The target is an ASCH domain-containing protein from leotiomyceta: MSEIDPASPHIVAFMAKASAELNIPLPPPMDVTAFGDNPALKDDLLDLLLQGKKTSTTTWPIPETLHWGVDDLSVILNGKDEPKAIIKTTSFERCKFRDVREEFALAEGEGNYQEWRDGHKRYFERSEDSKRFSEDVEVLCEWFEVVYPQITRE

The starting design is a 68-residue minibinder: MSEQELMSWPRDVEGVRVVQIAVKGPDGPLYFRLRLHDPRTDRTFEEESSEPAPDLEELARRFVAAYR

Co-folded model of the target and the binder:
């Protein structure tokens, strides 16, 4: 999923549309990515975000270099790599997987704490051939808010 | 009412300063302003379009080629 240029025409058009609809200037996004590793999962996790149920995400392995930080915008793609949302990162935390707090895990919107743990173990174990996942690995815990589209549920 | 610049995408392409700007006009249409400046020759170019530029790098290269 690396290497979609934030200045690509379809990203530029999406960001400009969002800025106009929100009636505020926006900085360019620092990242263009999706949640999940296959089209169906990307669509499902994006749907949770659009419902206001997903306000956090967990990453493993932690990238050697992070291209975004607190207050930066990221564009979130669907399973067809189409831009559908803009998020703003509000905090980062590194911790061992076994130490991820329940509040954070529930904010991913994927079920209860045990379901989150089981699902993420399966996801991480399949997503990296050259490294072994364990309860002791460091993960990156990221909180964010949805900037666009505006969440209008209720 | 004046136009509003919403976003900009600055970039340097082979020494040419390129910026694309998303602009909202007074009556609401969104459009894109492209500015190129070659500091070596102090030449400039500006154009506006209803669509984002398809390839900023190619536009910058053609800009340089057009006046050598």
């Amino acid at each position: 999923m690396s290497e979609i240029d934030p200045a690509s025409p379809h990203i530029v058009a999406f960001m400009a549309k969002a800025s106009a609809e929100l009636n505020i200037p926006l900085p360019p996004p620092m990242d263009v990515t999706a949640f999940g590793d296959n089209p169906a999962l990307k669509d499902d996790l994006l749907d949770l975000l659009l419902q206001g149920k997903k306000t956090s995400t967990t990453t493993w392995p932690i990238p050697e270099t992070l291209h975004w930080g607190v207050d930066d915008l990221s564009v979130i793609l669907n399973g067809k790599d189409e831009p559908k949302a803009i998020i703003k990162t509000t905090s980062f935390e590194r911790c061992k997987f076994r130490d991820v707090r329940e509040e954070f895990a529930l904010a991913e919107g994927e079920g209860n704490y045990q379901e989150w743990r089981d699902g993420h173990k399966r996801y991480f174990e399949r997503s990296e051939d050259s490294k072994r996942f364990s309860e002791d690995v460091e993960v990156l815990c990221e909180w964010f808010e949805v900037v666009y589209p505006q969440i209008t549920r209720e | 009412m004046s136009e509003q610049e919403l976003m900009s995408w600055p970039r340097d392409v082979e020494g040419v300063r390129v910026v694309q700007i998303a602009v909202k006009g007074p009556d609401g249409p969104l459009y894109f302003r492209l500015r190129l400046h070659d500091p070596r020759t102090d030449r400039t170019f500006e154009e506006e379009s209803s669509e984002p530029a398809p390839d900023l790098e190619e536009l910058a290269r053609r800009f340089v080629a057009a006046y050598r």

The site is a target helix presenting P9, V12, A13, M15, A16, S19 and A20, flanked by loops carrying D5 to A7 and N23 to P29. The binder lays its first strand along this largely nonpolar surface, while its L30, F32 and P52 rest against the helix. All structures here are modelled, and all outcomes are predicted rather than measured.

Would you agree that M7I with W9F makes a better binder? Yes, it is predicted to bind better. On the first strand, I7 keeps methionine's contacts with target M15, S19 and L26 and adds P28. F9 keeps target V12 and trades A7 for M15 and P28. Compact hydrophobic side chains may fit this patch better, though neither substitution can be credited alone. Both enter the template, the best design so far, on which each round builds.

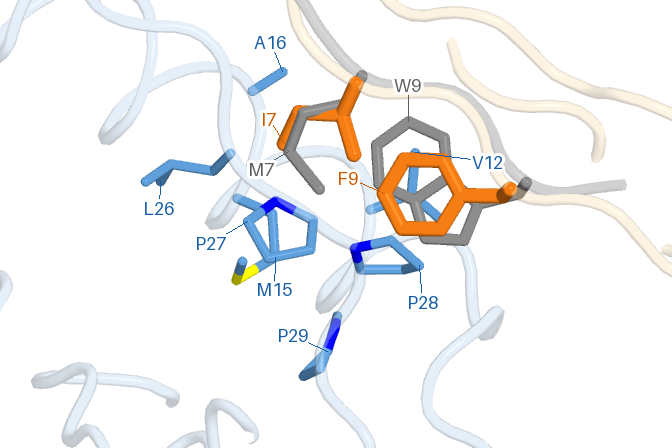
M7I and W9F near target V12, M15, L26 and P28, with old side chains gray, new ones orange and target residues blue. Throughout, dashed lines are the polar contacts of just the one model drawn; only those that persist from model to model count as bonds in the text.

Is binding increased, decreased or unchanged by L6F with L30Q? Greatly decreased, in the prediction. Binder L6 sits against target S19 and A20 and shares a backbone hydrogen bond with target L26, while the third strand's L30 covers target A16. The variant cannot be placed reliably, so crowding by the ring and lost nonpolar cover are only possibilities.

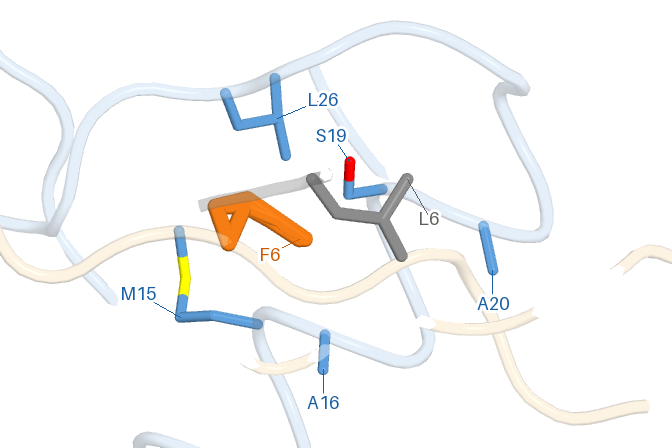
L6F, overlaid on the template's pose, near target S19, A20 and L26.

How does binding shift, if at all, with E5D and F9Y? Predicted binding shifts far downward. Binder position 5 only grazes target P25 either way. Y9 keeps target V12 and P28 but exchanges M15 for A7 and P29, suggesting that the hydroxyl steers the ring away from a useful nonpolar contact.

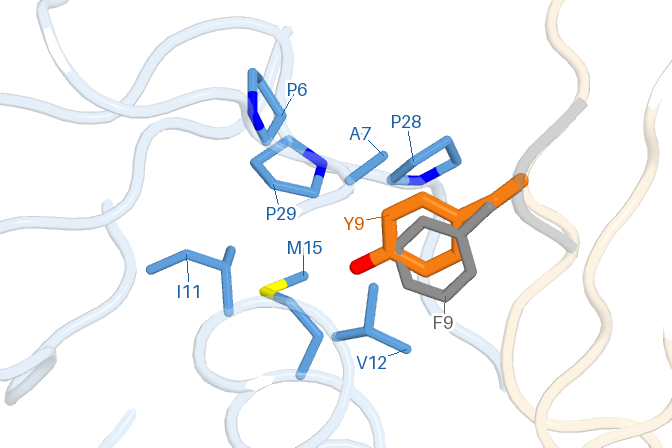
F9Y among target A7, V12, M15, P28 and P29.

What do I7F, Q20E, F32Y and P52V do to affinity? Computed affinity falls steeply. Besides I7, this alters binder F32, on target V12 and A16, and binder P52, on target P9, V12 and A13. The binder's Q20 merely brushes target V12. With no dependable complex, the four effects cannot be separated.

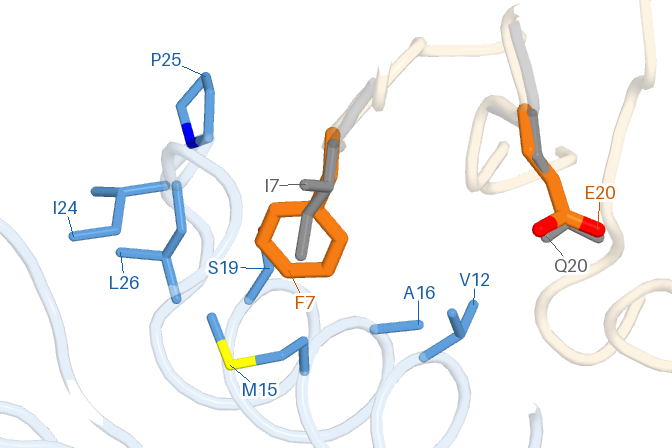
I7F and Q20E, overlaid on the template's pose, near target V12, M15 and L26.

Is binding better after I7A and F9W, or not? No, it is predicted to be far worse. W9 retains phenylalanine's partners and adds target A7, but the binder's new alanine loses target M15, S19 and P28 and scarcely reaches L26. That lost packing is the likelier cause.

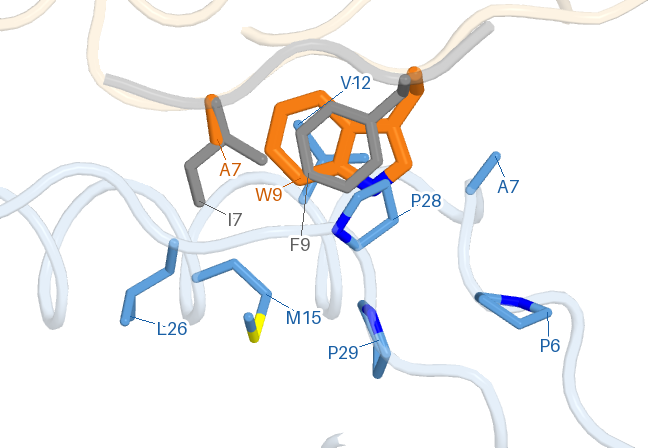
F9W and I7A beside target V12, M15, L26 and P28.

Would L6A, S8D, A22I and L30F disrupt binding? Yes, severely, by prediction. The substitutions shorten binder L6, put a charge near target P28, and enlarge two side chains lying on target A16. A gap alongside crowding is plausible, but the variant's placement is too uncertain to tell.

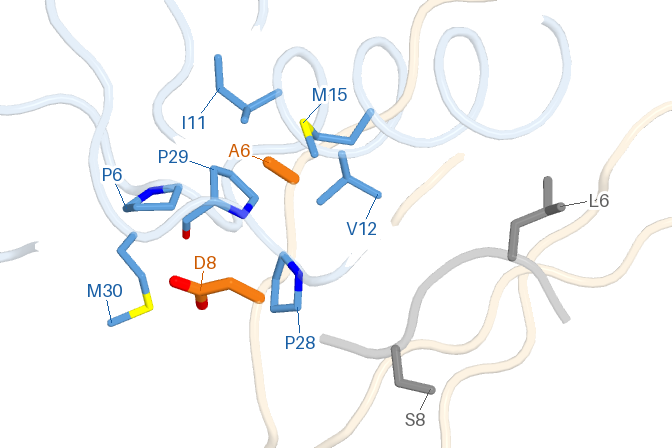
L6A and S8D, overlaid on the template's pose, with target M15, P28 and P29.

The variant with Q4R, K24Q, P29R and V64I beats the template: agree or disagree? Agree, it is expected to bind better. Binder Q4 hardly reaches target N23, whereas the longer R4 lies against it and forms a hydrogen bond. Binder position 24 still skims target A20, and positions 29 and 64 make no lasting contact before or after. The arginine at 4 is the visible gain, but it is not tested alone. All four substitutions join the template.

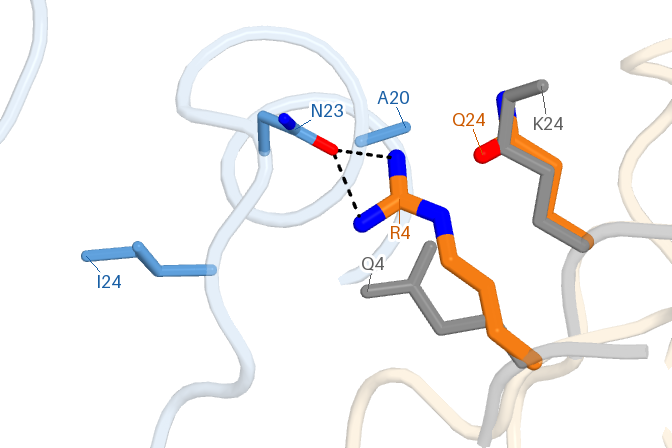
Q4R and K24Q beside target A20, N23 and I24.

Does R11L with P54R raise binding, lower it or leave it unchanged? It lowers predicted binding sharply. Leucine cannot replace the salt bridge from binder R11 to target D5, while loop position 54 remains at the fringe of target P9. Elsewhere, binder L6 gains a backbone hydrogen bond to target S19, and binder I7 trades target S19 for P27. The missing charge pair probably matters most.

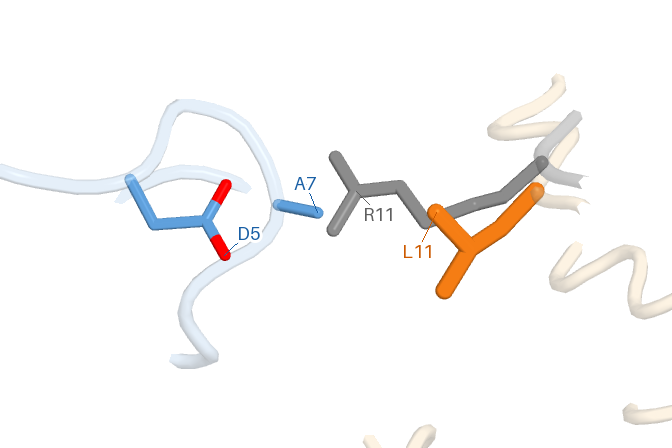
R11L beside target D5 and A7.

Can you tell how binding shifts with S8P, F9M, Q24N and F32W? It shifts far downward in the calculation, leaving no trustworthy arrangement. Binder positions 8 and 24 have little target contact, but proline removes a backbone hydrogen bond donor and may distort the first strand. Both binder phenylalanines that meet target V12 are also replaced.

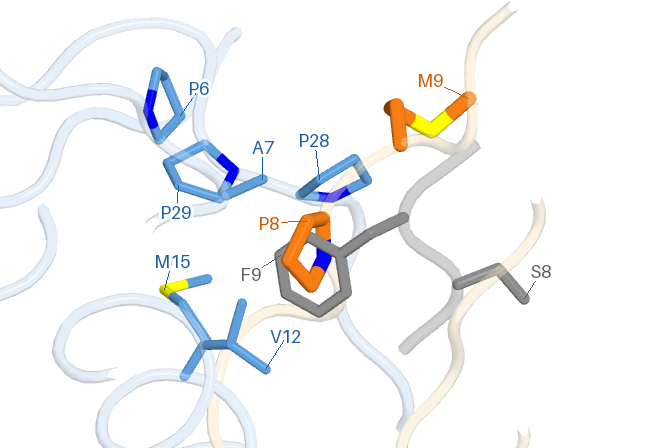
F9M and S8P, overlaid on the template's pose, near target V12, M15 and P28.

How would you evaluate R4V, I7A, F9W and A53P? Predicted affinity decreases greatly, and the new contacts are uncertain. The unfavorable I7A and F9W pair returns, now with a valine whose side chain cannot hydrogen-bond to target N23 and a loop proline near target P9.

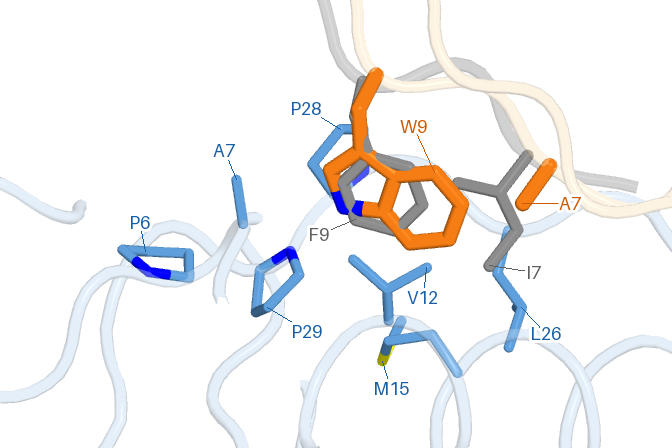
F9W and I7A with target A7, V12, M15 and P28.

Is binding better after R11L, Q20R, F32H and P52L? No, it is computed to be much worse, with no settled binding geometry. The charge partner of target D5 disappears, a more polar ring replaces binder F32, and the proline on target P9, V12 and A13 is lost. Any of these could contribute.

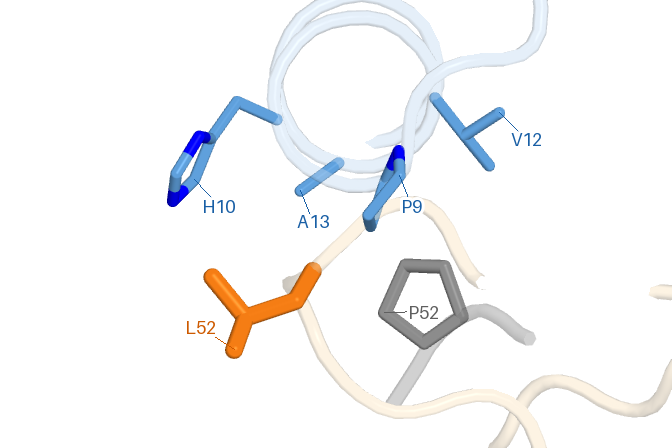
P52L, overlaid on the template's pose, near target P9, V12 and A13.

Would L30W with P52G disrupt binding? Yes, the predicted disruption is large. Tryptophan may be too bulky against target A16, and glycine removes the proline ring's packing and may loosen the binder's loop. No reliable structure confirms either idea.

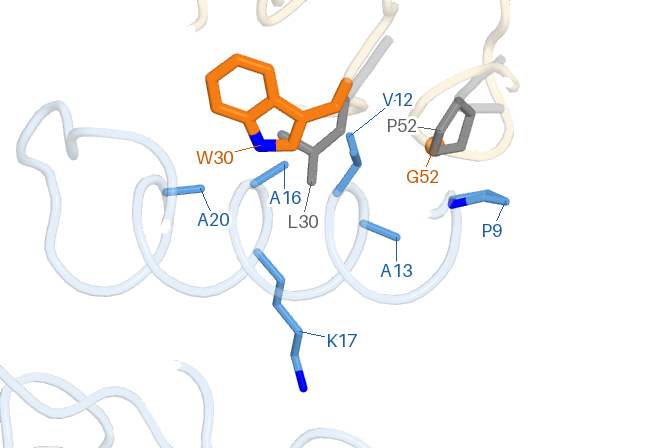
L30W and P52G, overlaid on the template's pose, along target P9, A13 and A16.

Do you agree that R11N with L30E improves on the template? The prediction disagrees: it binds far worse. The new contacts are unresolved, but neutral asparagine cannot form a salt bridge with target D5, and glutamate brings a charge to where leucine covers the methyl group of target A16.

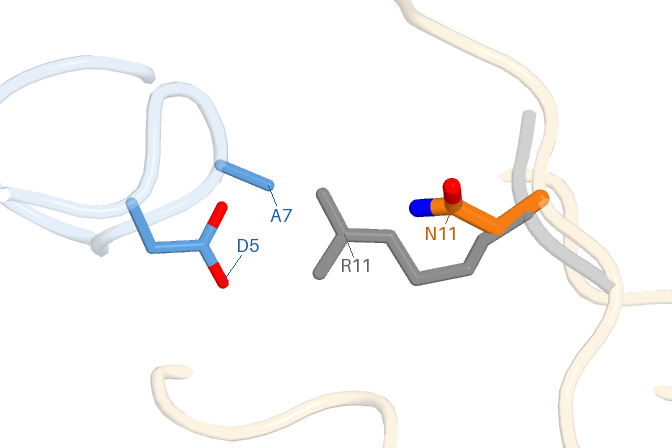
R11N, overlaid on the template's pose, near target D5 and A7.

Is binding increased, decreased or unchanged by R4Q with I7V? About unchanged, as modelled, so the template stays. Q4 loses the hydrogen bond to target N23, which suggests that bond is dispensable. V7 loses target S19 but keeps M15, L26 and P28, so a smaller branched side chain seems adequate. There may also be compensation, as binder L6 gains a backbone hydrogen bond to target S19 and binder F9 reaches target A7.

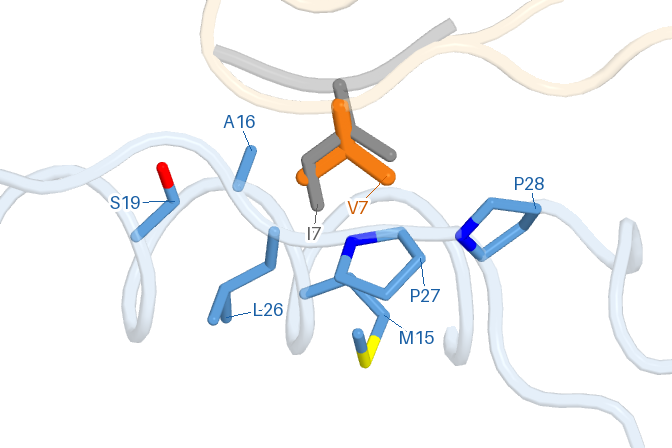
I7V among target M15, S19, L26 and P28.

Which way, if any, does binding shift with E5W, L6V, I7M and F32Y? Far downward, by prediction. Binder E5 is peripheral, but the other three positions cover the target from V12 to P28. The variant finds no convincing placement, so contacts cannot identify the cause.

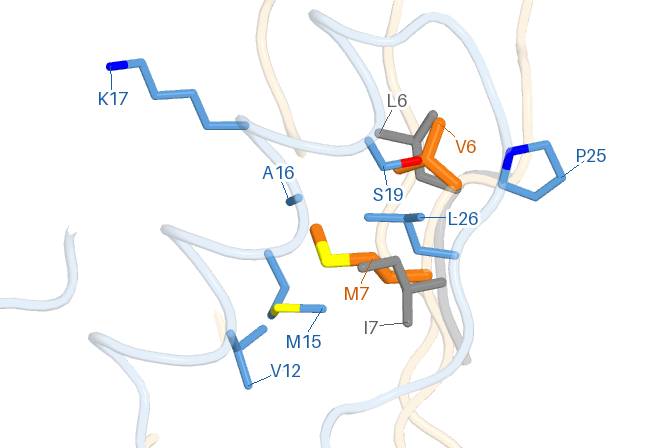
I7M and L6V, overlaid on the template's pose, near target M15, S19 and L26.

What is the effect of R11I with F32Y on affinity? Expected affinity drops steeply. Isoleucine forfeits the salt bridge to target D5, and tyrosine adds a hydroxyl near nonpolar target V12 and A16. Either could hurt, and the modelled complex is too doubtful to decide.

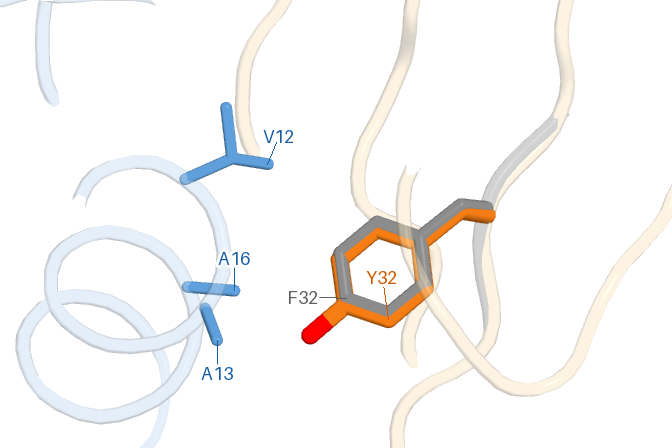
F32Y, overlaid on the template's pose, near target V12, A13 and A16.

Is binding better after L6V and F9N, or not? No, it is predicted to be far worse, with no clear pose. Valine has less reach toward target A16, S19 and A20, and small, polar asparagine probably cannot replace a ring against target V12, M15 and P28.

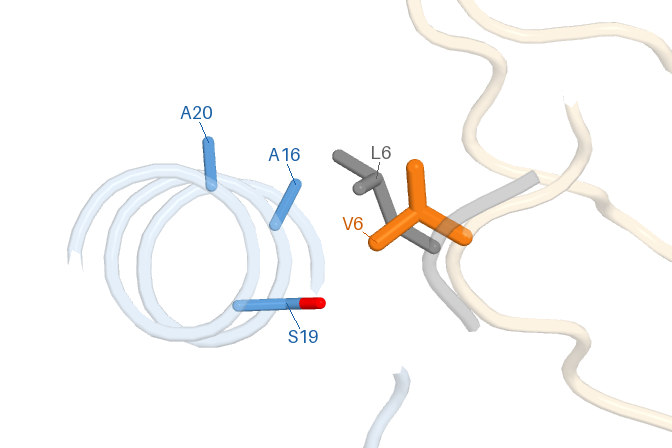
L6V, overlaid on the template's pose, near target A16, S19 and A20.

Would L6N with I7L disrupt binding? Yes, modelled binding is badly disrupted. Asparagine makes a packing position polar, and leucine moves the side-chain branch facing target M15 and L26. These explanations remain tentative because the binder's position is uncertain.

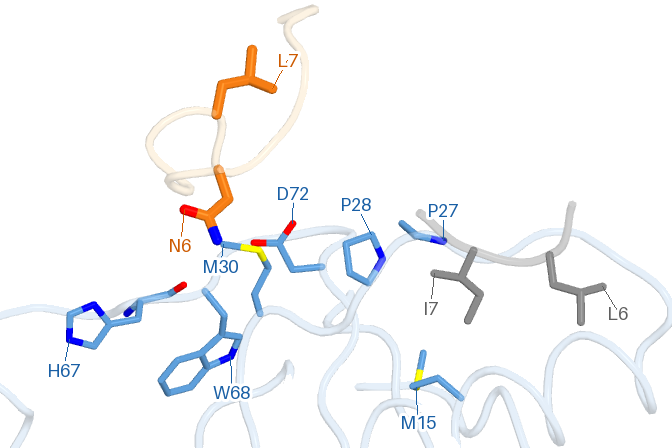
I7L and L6N, overlaid on the template's pose, with target M15, P27 and P28.

The best design comes from round seven and carries Q4R, M7I, W9F, K24Q, P29R and V64I. It is predicted to bind far better than the start, with a confidently modelled interface.

Its sequence is: MSERELISFPRDVEGVRVVQIAVQGPDGRLYFRLRLHDPRTDRTFEEESSEPAPDLEELARRFIAAYR

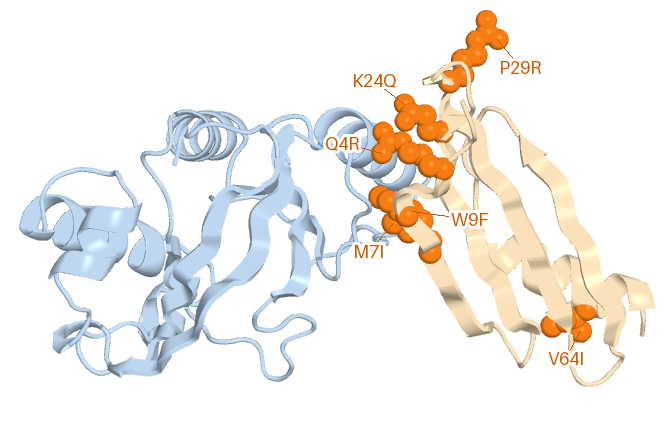
The final complex, with the target pale blue, the binder pale orange and side chains that differ from the start as orange spheres.

For this target, the predictions favor a first strand with closely fitted hydrophobic side chains: leucine at 6, its backbone paired with target L26; isoleucine or perhaps valine at 7, against target M15, L26 and P28; and phenylalanine at 9, against target V12, M15 and P28. Binder A22, L30, F32 and P52 complete the nonpolar cover of the helix. At the edges, the predictions favor arginine at 11 opposite target D5, while arginine at 4 on target N23 appears optional.

They disfavor designs that lose that salt bridge, bring polar groups into the nonpolar patch, or markedly shrink or enlarge its side chains. Because the substitutions come in groups, these patterns are firmer than the verdict on any single residue.